Client: The target is a mobilization protein from Gammaproteobacteria, possibly just one domain of it: MTKLQKELEDRLEKLLANRESLLAEIKQVRSAVLDDNPKKHKWLTKMIDDVEELDKYITQHQNRIAGIQQRQKLADNRIKRKQDTKRKILLGAMLEKWIEDKKIDKQIVASGLDDFLIRDSDKDLFNDFFNKESRSKK

The starting nanobody, numbered sequentially along its chain, is: QVQLVESGGGLVQAGGSLRLSCAASGSISRIGKMGWYRQAPGKERELVAAINLQIGDTYYADSVKGRFTISRDNAKNTVYLQMNSLKPEDTAVYYCAARDMKNFELYWGQGTQVTVSS

The two are predicted to dock like this:
């Protein structure tokens, strides 16, 4: 993957350099277009055609590089999202353990969640959670 | 890879003539154009003459038109630049160039000095 991308980028660099040299030729020939020489017009037309052909190769390489970069970005984003999700689950599990072990006041956590959560459906997820421990004491 | 070897440069008096040769060799996929560039001290390299090997058309810079002639031999690997009526302003290093028509890469020779004394 990285090796292929480097090879494509190296080829693209060479194609762009070749394009510059071809454009330099066109500039020199075009400066003589004002003398209305049909042979210079034909030569100029061929060079323009050559640039168009070269541009097809450049576009092909650019598209391949962009595809590789997009796939790499999507893969990296998936890994990051999985790690973020796991981190949140572990923090939640630690908080539940701290509540069970009475290392933190359960009512402070319940009050904090009530202030933090906006949607009623989210608040409903915790209706029985905090009441469960008080029932087990009876 | 393409190798280009120039020959035929030297010192000549104004009004004189020189013939440059460029032999191409190597394992390239396709050469479709060959030509001659020149570079005088302190100036940019400029295209002097070129031949399209696929269609036979030639190009000459205005400064050399009528005095210089580019040609090829039947072996298809050698081009010549016949330089007549040379002027001091023709003094430069002359480079042979070849363009691969598959990827448009431009290959260069090492150059040959042409000096025209007044």
């Amino acid at each position: 993957m990285t090796k292929l991308q480097k090879e494509l980028e190296d080829r693209l660099e060479k194609l762009l350099a070749n394009r510059e040299s071809l454009l330099a030729e066109i500039k020199q020939v075009r400066s003589a277009v004002l003398d209305d020489n049909p042979k210079k017009h034909k030569w100029l037309t061929k060079m323009i055609d050559d640039v168009e052909e070269l541009d097809k190769y450049i576009t092909q390489h650019q598209n391949r590089i962009a595809g590789i970069q997009q796939r790499q970005k999507l893969a990296d984003n998936r890994i990051k999202r999985k790690q973020d999700t796991k981190r949140k689950i572990l923090l939640g599990a630690m908080l539940e353990k701290w509540i069970e072990d009475k290392k933190i006041d359960k009512q402070i956590v319940a009050s904090g969640l009530d202030d933090f959560l906006i949607r009623d459906s989210d608040k409903d997820l915790f209706n029985d959670f905090f009441n469960k421990e008080s029932r087990s004491k009876k | 890879q393409v190798q280009l070897v120039e020959s035929g440069g030297g010192l000549v008096q104004a009004g004189g003539s020189l013939r440059l040769s460029c032999a191409a060799s190597g394992s390239i996929s396709r050469i479709g154009k060959m030509g001659w560039y020149r570079q005088a001290p302190g100036k940019e390299r400029e295209l002097v003459a070129a031949i399209n090997l696929q269609i036979g058309d030639t190009y000459y810079a205005d400064s050399v038109k009528g005095r210089f002639t580019i040609s090829r031999d039947n072996a298809k690997n050698t081009v010549y630049l016949q330089m007549n009526s040379l002027k001091p302003e023709d003094t430069a290093v002359y480079y042979c160039a070849a363009r691969d028509m598959k990827n448009f890469e431009l290959y260069w020779g090492q150059g040959t000095q042409v000096t025209v004394s007044s």

Consultant: The structures and binding effects here are all computed, and however plausible, none is measured.

Client: Binder R99, in CDR3, forms a salt bridge with target E25, hydrogen-bonds to S21 and touches L22. What does R99S do?

Consultant: Predicted binding is reduced, and no reliable pose emerges. Serine probably lacks the reach and charge to engage E25.

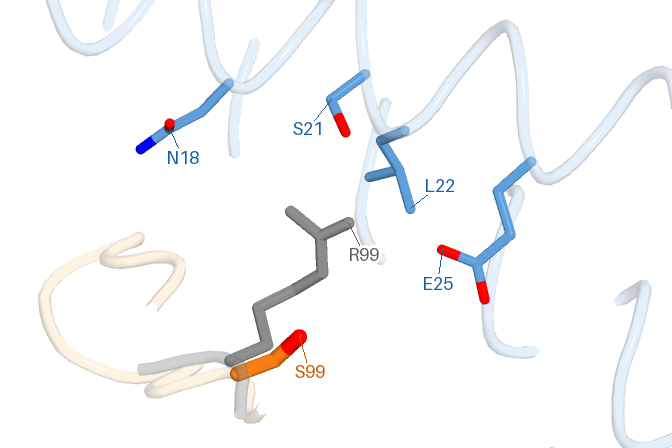
R99S near target S21, L22 and E25, with the old side chain gray, the new one orange and target residues blue. These views use one predicted model apiece and draw its polar contacts as dashes; some don't hold up in repeat predictions, and the text doesn't count them.

Client: In CDR2, Y59 rests against target V29 and W43. What about Y59G?

Consultant: It underperforms in silico, with no dependable placement. Removing the side chain likely leaves this hydrophobic patch uncovered.

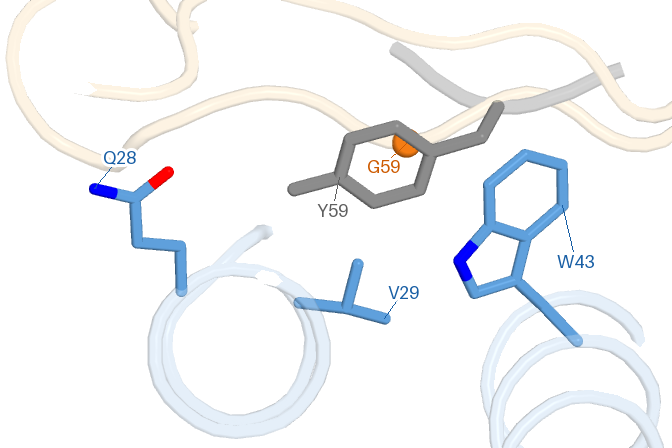
Y59G beside target Q28, V29 and W43.

Client: F104, in CDR3, lies against target D50, E53 and L54. And F104P?

Consultant: The calculation disfavors it and cannot settle on a pose. Proline gives up the broad aromatic surface and may also distort the loop.

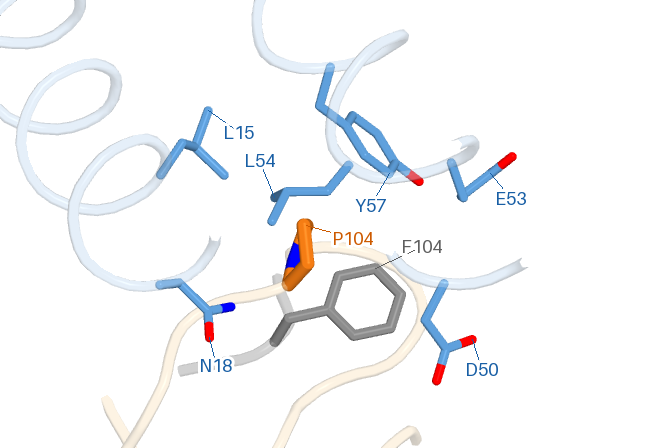
F104P with target D50, E53 and L54.

Client: K33, in CDR1, makes salt bridges with target E25 and D50. How does K33Q fare?

Consultant: Predicted binding is essentially unchanged, so lysine stays. Glutamine hydrogen-bonds to target E25 and W43 and leans on the latter, while binder D57 gains contact with target K40, and binder Y59 with Q28. These may offset the lost salt bridges.

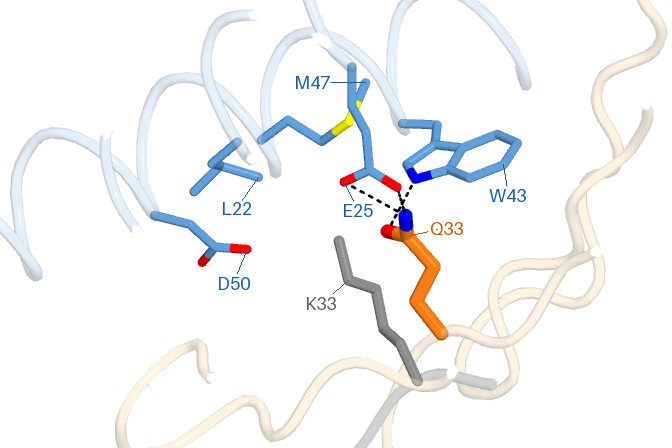
K33Q among target E25, W43 and D50.

Client: Does K33R, replacing that same lysine, change anything?

Consultant: Predicted binding is improved, and this variant becomes the baseline. Arginine keeps the salt bridges to target E25 and D50 and also reaches W43. Its broad, flat guanidinium group plausibly suits a site with both acids and an aromatic ring.

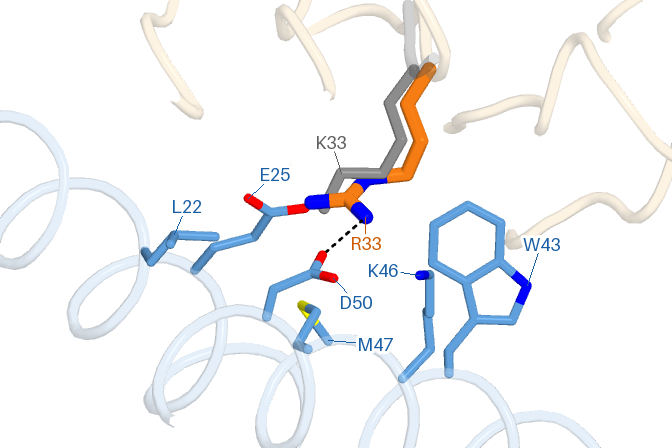
R33 from K33R among target E25, W43 and D50.

Client: E105, in CDR3, only grazes target K14 and N18. What happens with E105Y?

Consultant: It underperforms the baseline in silico. Tyrosine meets target L15, and binder Y37 gains a hydrogen bond to E25. The backbone hydrogen bond to target N18 passes from binder N103 to F104, which loses a contact with target L22. The bulky ring may be shifting CDR3 unhelpfully.

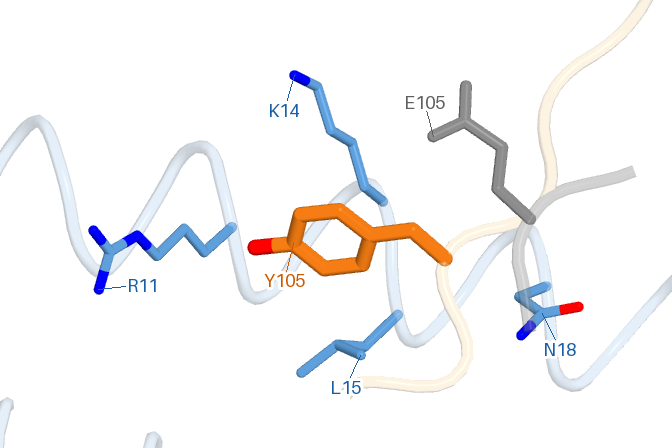
E105Y near target K14, L15 and N18.

Client: Binder A50, in CDR2, sits against target W43. How about A50R?

Consultant: The calculation strongly disfavors it, giving no trustworthy pose. A long, charged side chain probably cannot fit where a methyl group meets the tryptophan.

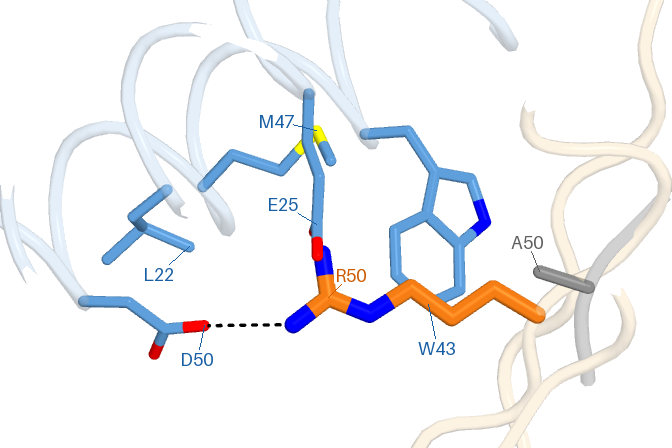
A50R near target E25, W43 and D50.

Client: In the baseline, F104 touches target L22, D50, E53 and L54. What of F104Y?

Consultant: Predicted binding holds about level, and phenylalanine stays. Tyrosine keeps those contacts except L22, and binder Y37 gains a hydrogen bond to target E25. The ring seems to matter more than the hydroxyl.

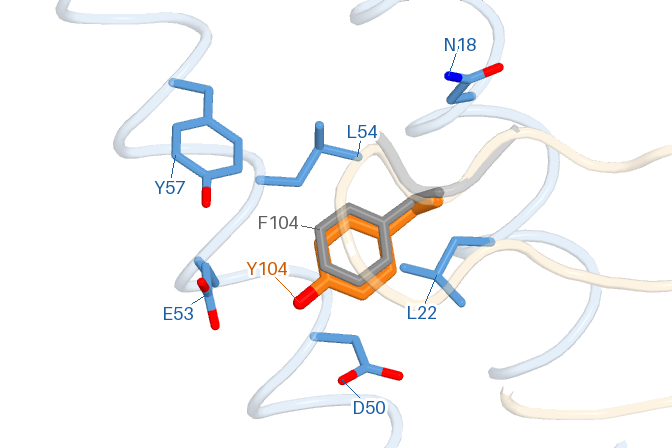
F104Y with target L22, D50, E53 and L54.

Client: I51, in CDR2, just brushes target W43. What does I51M do?

Consultant: It performs much like the baseline in silico and is not kept. Methionine is equally peripheral to W43, so this side chain likely contributes little directly.

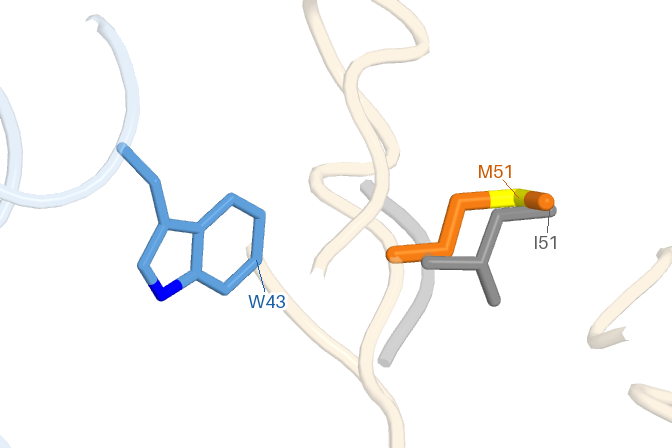
I51M beside target W43.

Client: And I51L, at the same marginal contact?

Consultant: The calculation is indifferent, so isoleucine remains. Leucine also only skims W43. Binder I55 gains contact with target K42, while binder D62 loses a salt bridge to K40 and binder F104 loses touch with L22, with no evident net effect.

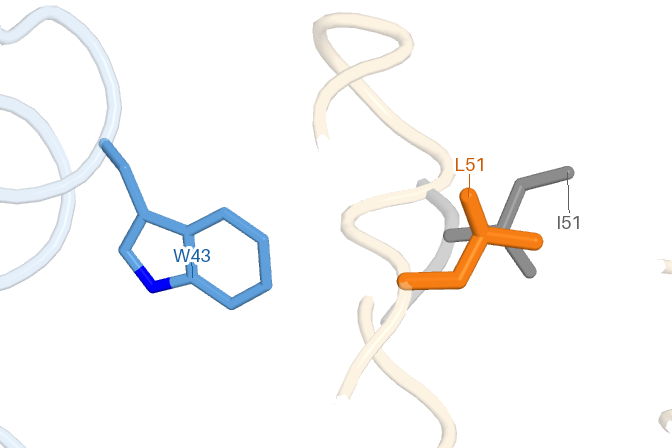
I51L beside target W43.

Client: R33 bridges target E25 and D50 and touches W43. What about R33I?

Consultant: Predicted binding is sharply reduced, with no convincing pose. Unlike lysine, arginine or glutamine, isoleucine cannot hydrogen-bond through its side chain, which probably leaves the target's acids without a partner.

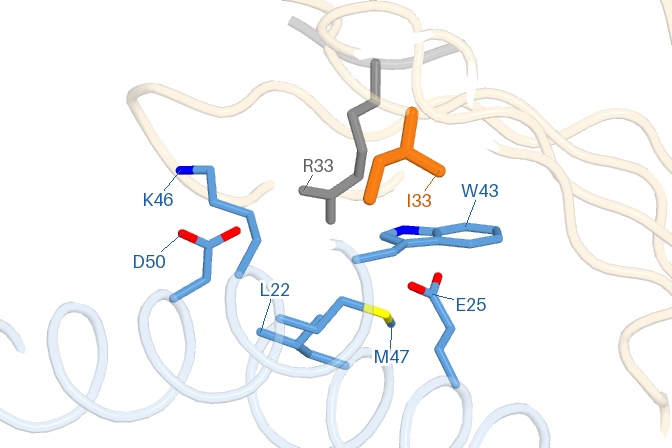
R33I among target E25, W43 and D50.

Client: Back at binder A50, against target W43, how does A50S fare?

Consultant: It is disfavored by the calculation, and its placement is uncertain. Even a small polar group may be costly against the tryptophan, suggesting that nonpolar character matters as well as size.

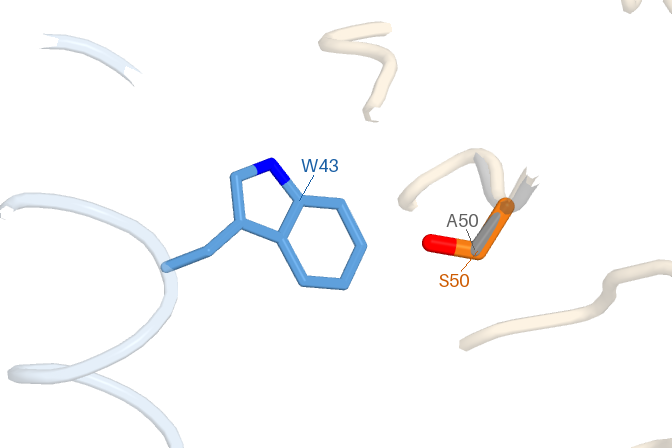
A50S, laid onto the earlier design's pose, beside target W43.

Client: N103, in CDR3, hydrogen-bonds through its backbone to target N18. What follows from N103D?

Consultant: This variant outperforms the baseline in silico and replaces it. Aspartate keeps the backbone bond, and binder E105 settles against target N18. Those contacts hardly explain the gain, though attraction to the nearby target R11 may contribute.

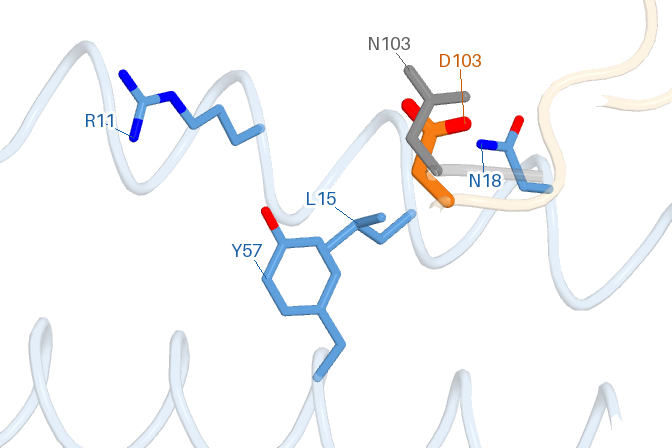
N103D near target R11, L15 and N18.

Client: Y59 still covers target V29 and W43. And Y59E?

Consultant: It underperforms badly in silico, yielding no credible pose. Burying a carboxylate against this hydrophobic patch is likely expensive, despite the target lysines nearby.

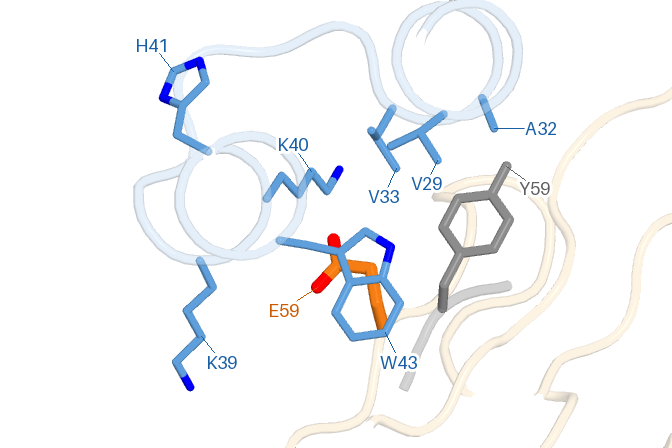
Y59E near target V29, K39, K40 and W43.

Client: E105 now lies against target K14 and N18. What does E105N do?

Consultant: Predicted binding is about the same, so glutamate stays. Asparagine hydrogen-bonds to target N18, which suggests that a neutral polar residue can serve here too.

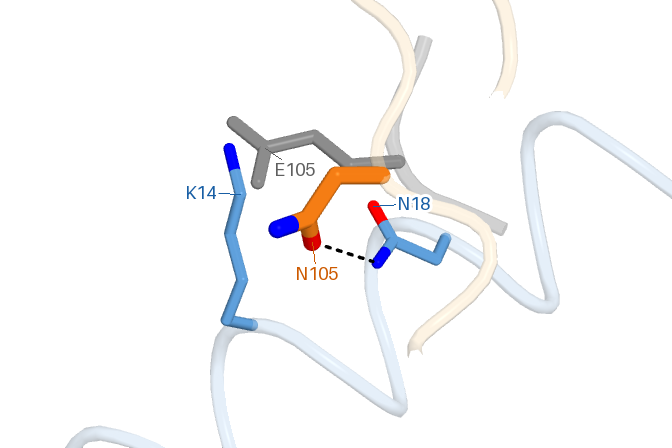
E105N with target K14 and N18.

Client: F104 still touches target L22, D50, E53 and L54. How does F104Y fare alongside binder D103?

Consultant: The calculation again shows no real preference, and the baseline stands. Tyrosine retains all those contacts, and binder D57 gains a salt bridge to target K46. The two rings appear interchangeable.

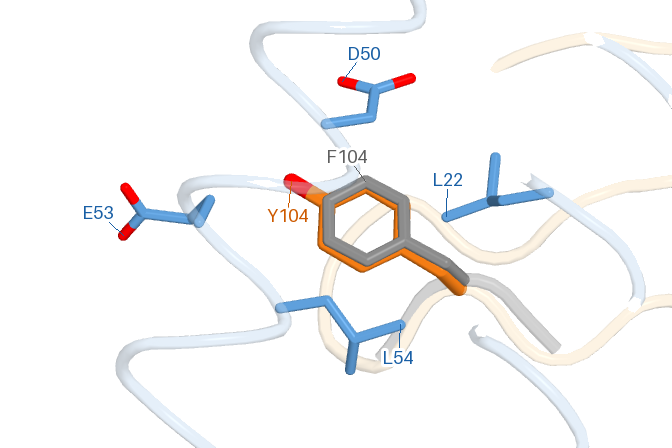
F104Y in the D103 background, with target L22, D50, E53 and L54.

Client: What about Y59I, replacing the tyrosine on target V29 and W43?

Consultant: It is favored by the calculation and becomes the baseline. Isoleucine keeps W43 and touches target V33 in place of V29, which binder L47 picks up. Backbone hydrogen bonds appear between binder R45 and target Q28, and binder T58 and target K39. Binder R33 loses contact with W43, and binder E105 with N18. A compact hydrophobic side chain may let the framework and CDR2 sit closer.

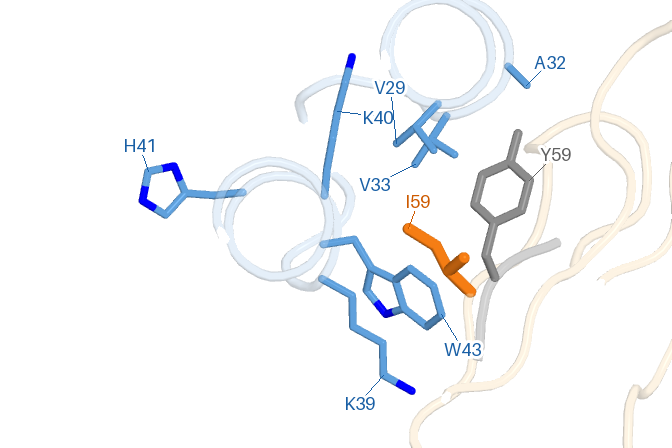
Y59I near target V29, V33, K39 and W43.

Client: Which design comes out best overall?

Consultant: The one carrying K33R+Y59I+N103D. Its predicted binding is greatly improved over the start, though the modelled interface is only moderately certain. Its sequence is: QVQLVESGGGLVQAGGSLRLSCAASGSISRIGRMGWYRQAPGKERELVAAINLQIGDTIYADSVKGRFTISRDNAKNTVYLQMNSLKPEDTAVYYCAARDMKDFELYWGQGTQVTVSS

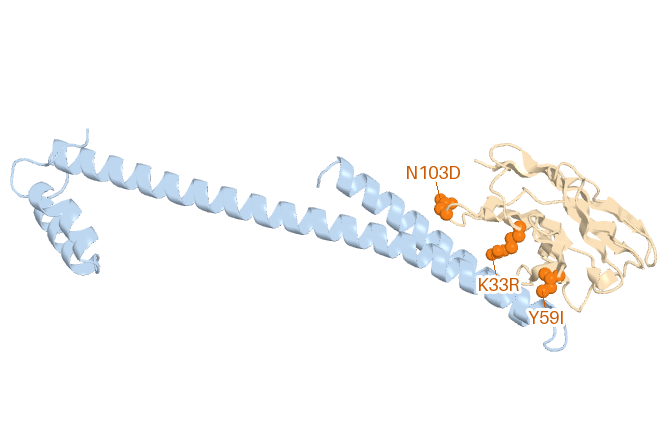
The final complex, target pale blue and binder pale orange, with the side chains changed by K33R+Y59I+N103D as orange spheres.

Client: What does this target want from a binder?

Consultant: The predictions favor long, polar side chains facing target E25 and D50. Arginine does best at binder position 33, although glutamine matches lysine, and binder R99 also pairs with E25. Around target W43 and V33, they favor nonpolar residues of suitable size: alanine at binder position 50 and isoleucine at 59. Binder position 104 suits an aromatic ring over target L22 and L54. Aspartate is preferred at binder position 103, where the final model shows salt bridges to target R11 and K14.

Binder position 51 tolerates other hydrophobic residues, and 105 accepts glutamate or asparagine. The calculations advise against isoleucine at 33, serine or arginine at 50, glycine or glutamate at 59, serine at 99, proline at 104 and tyrosine at 105.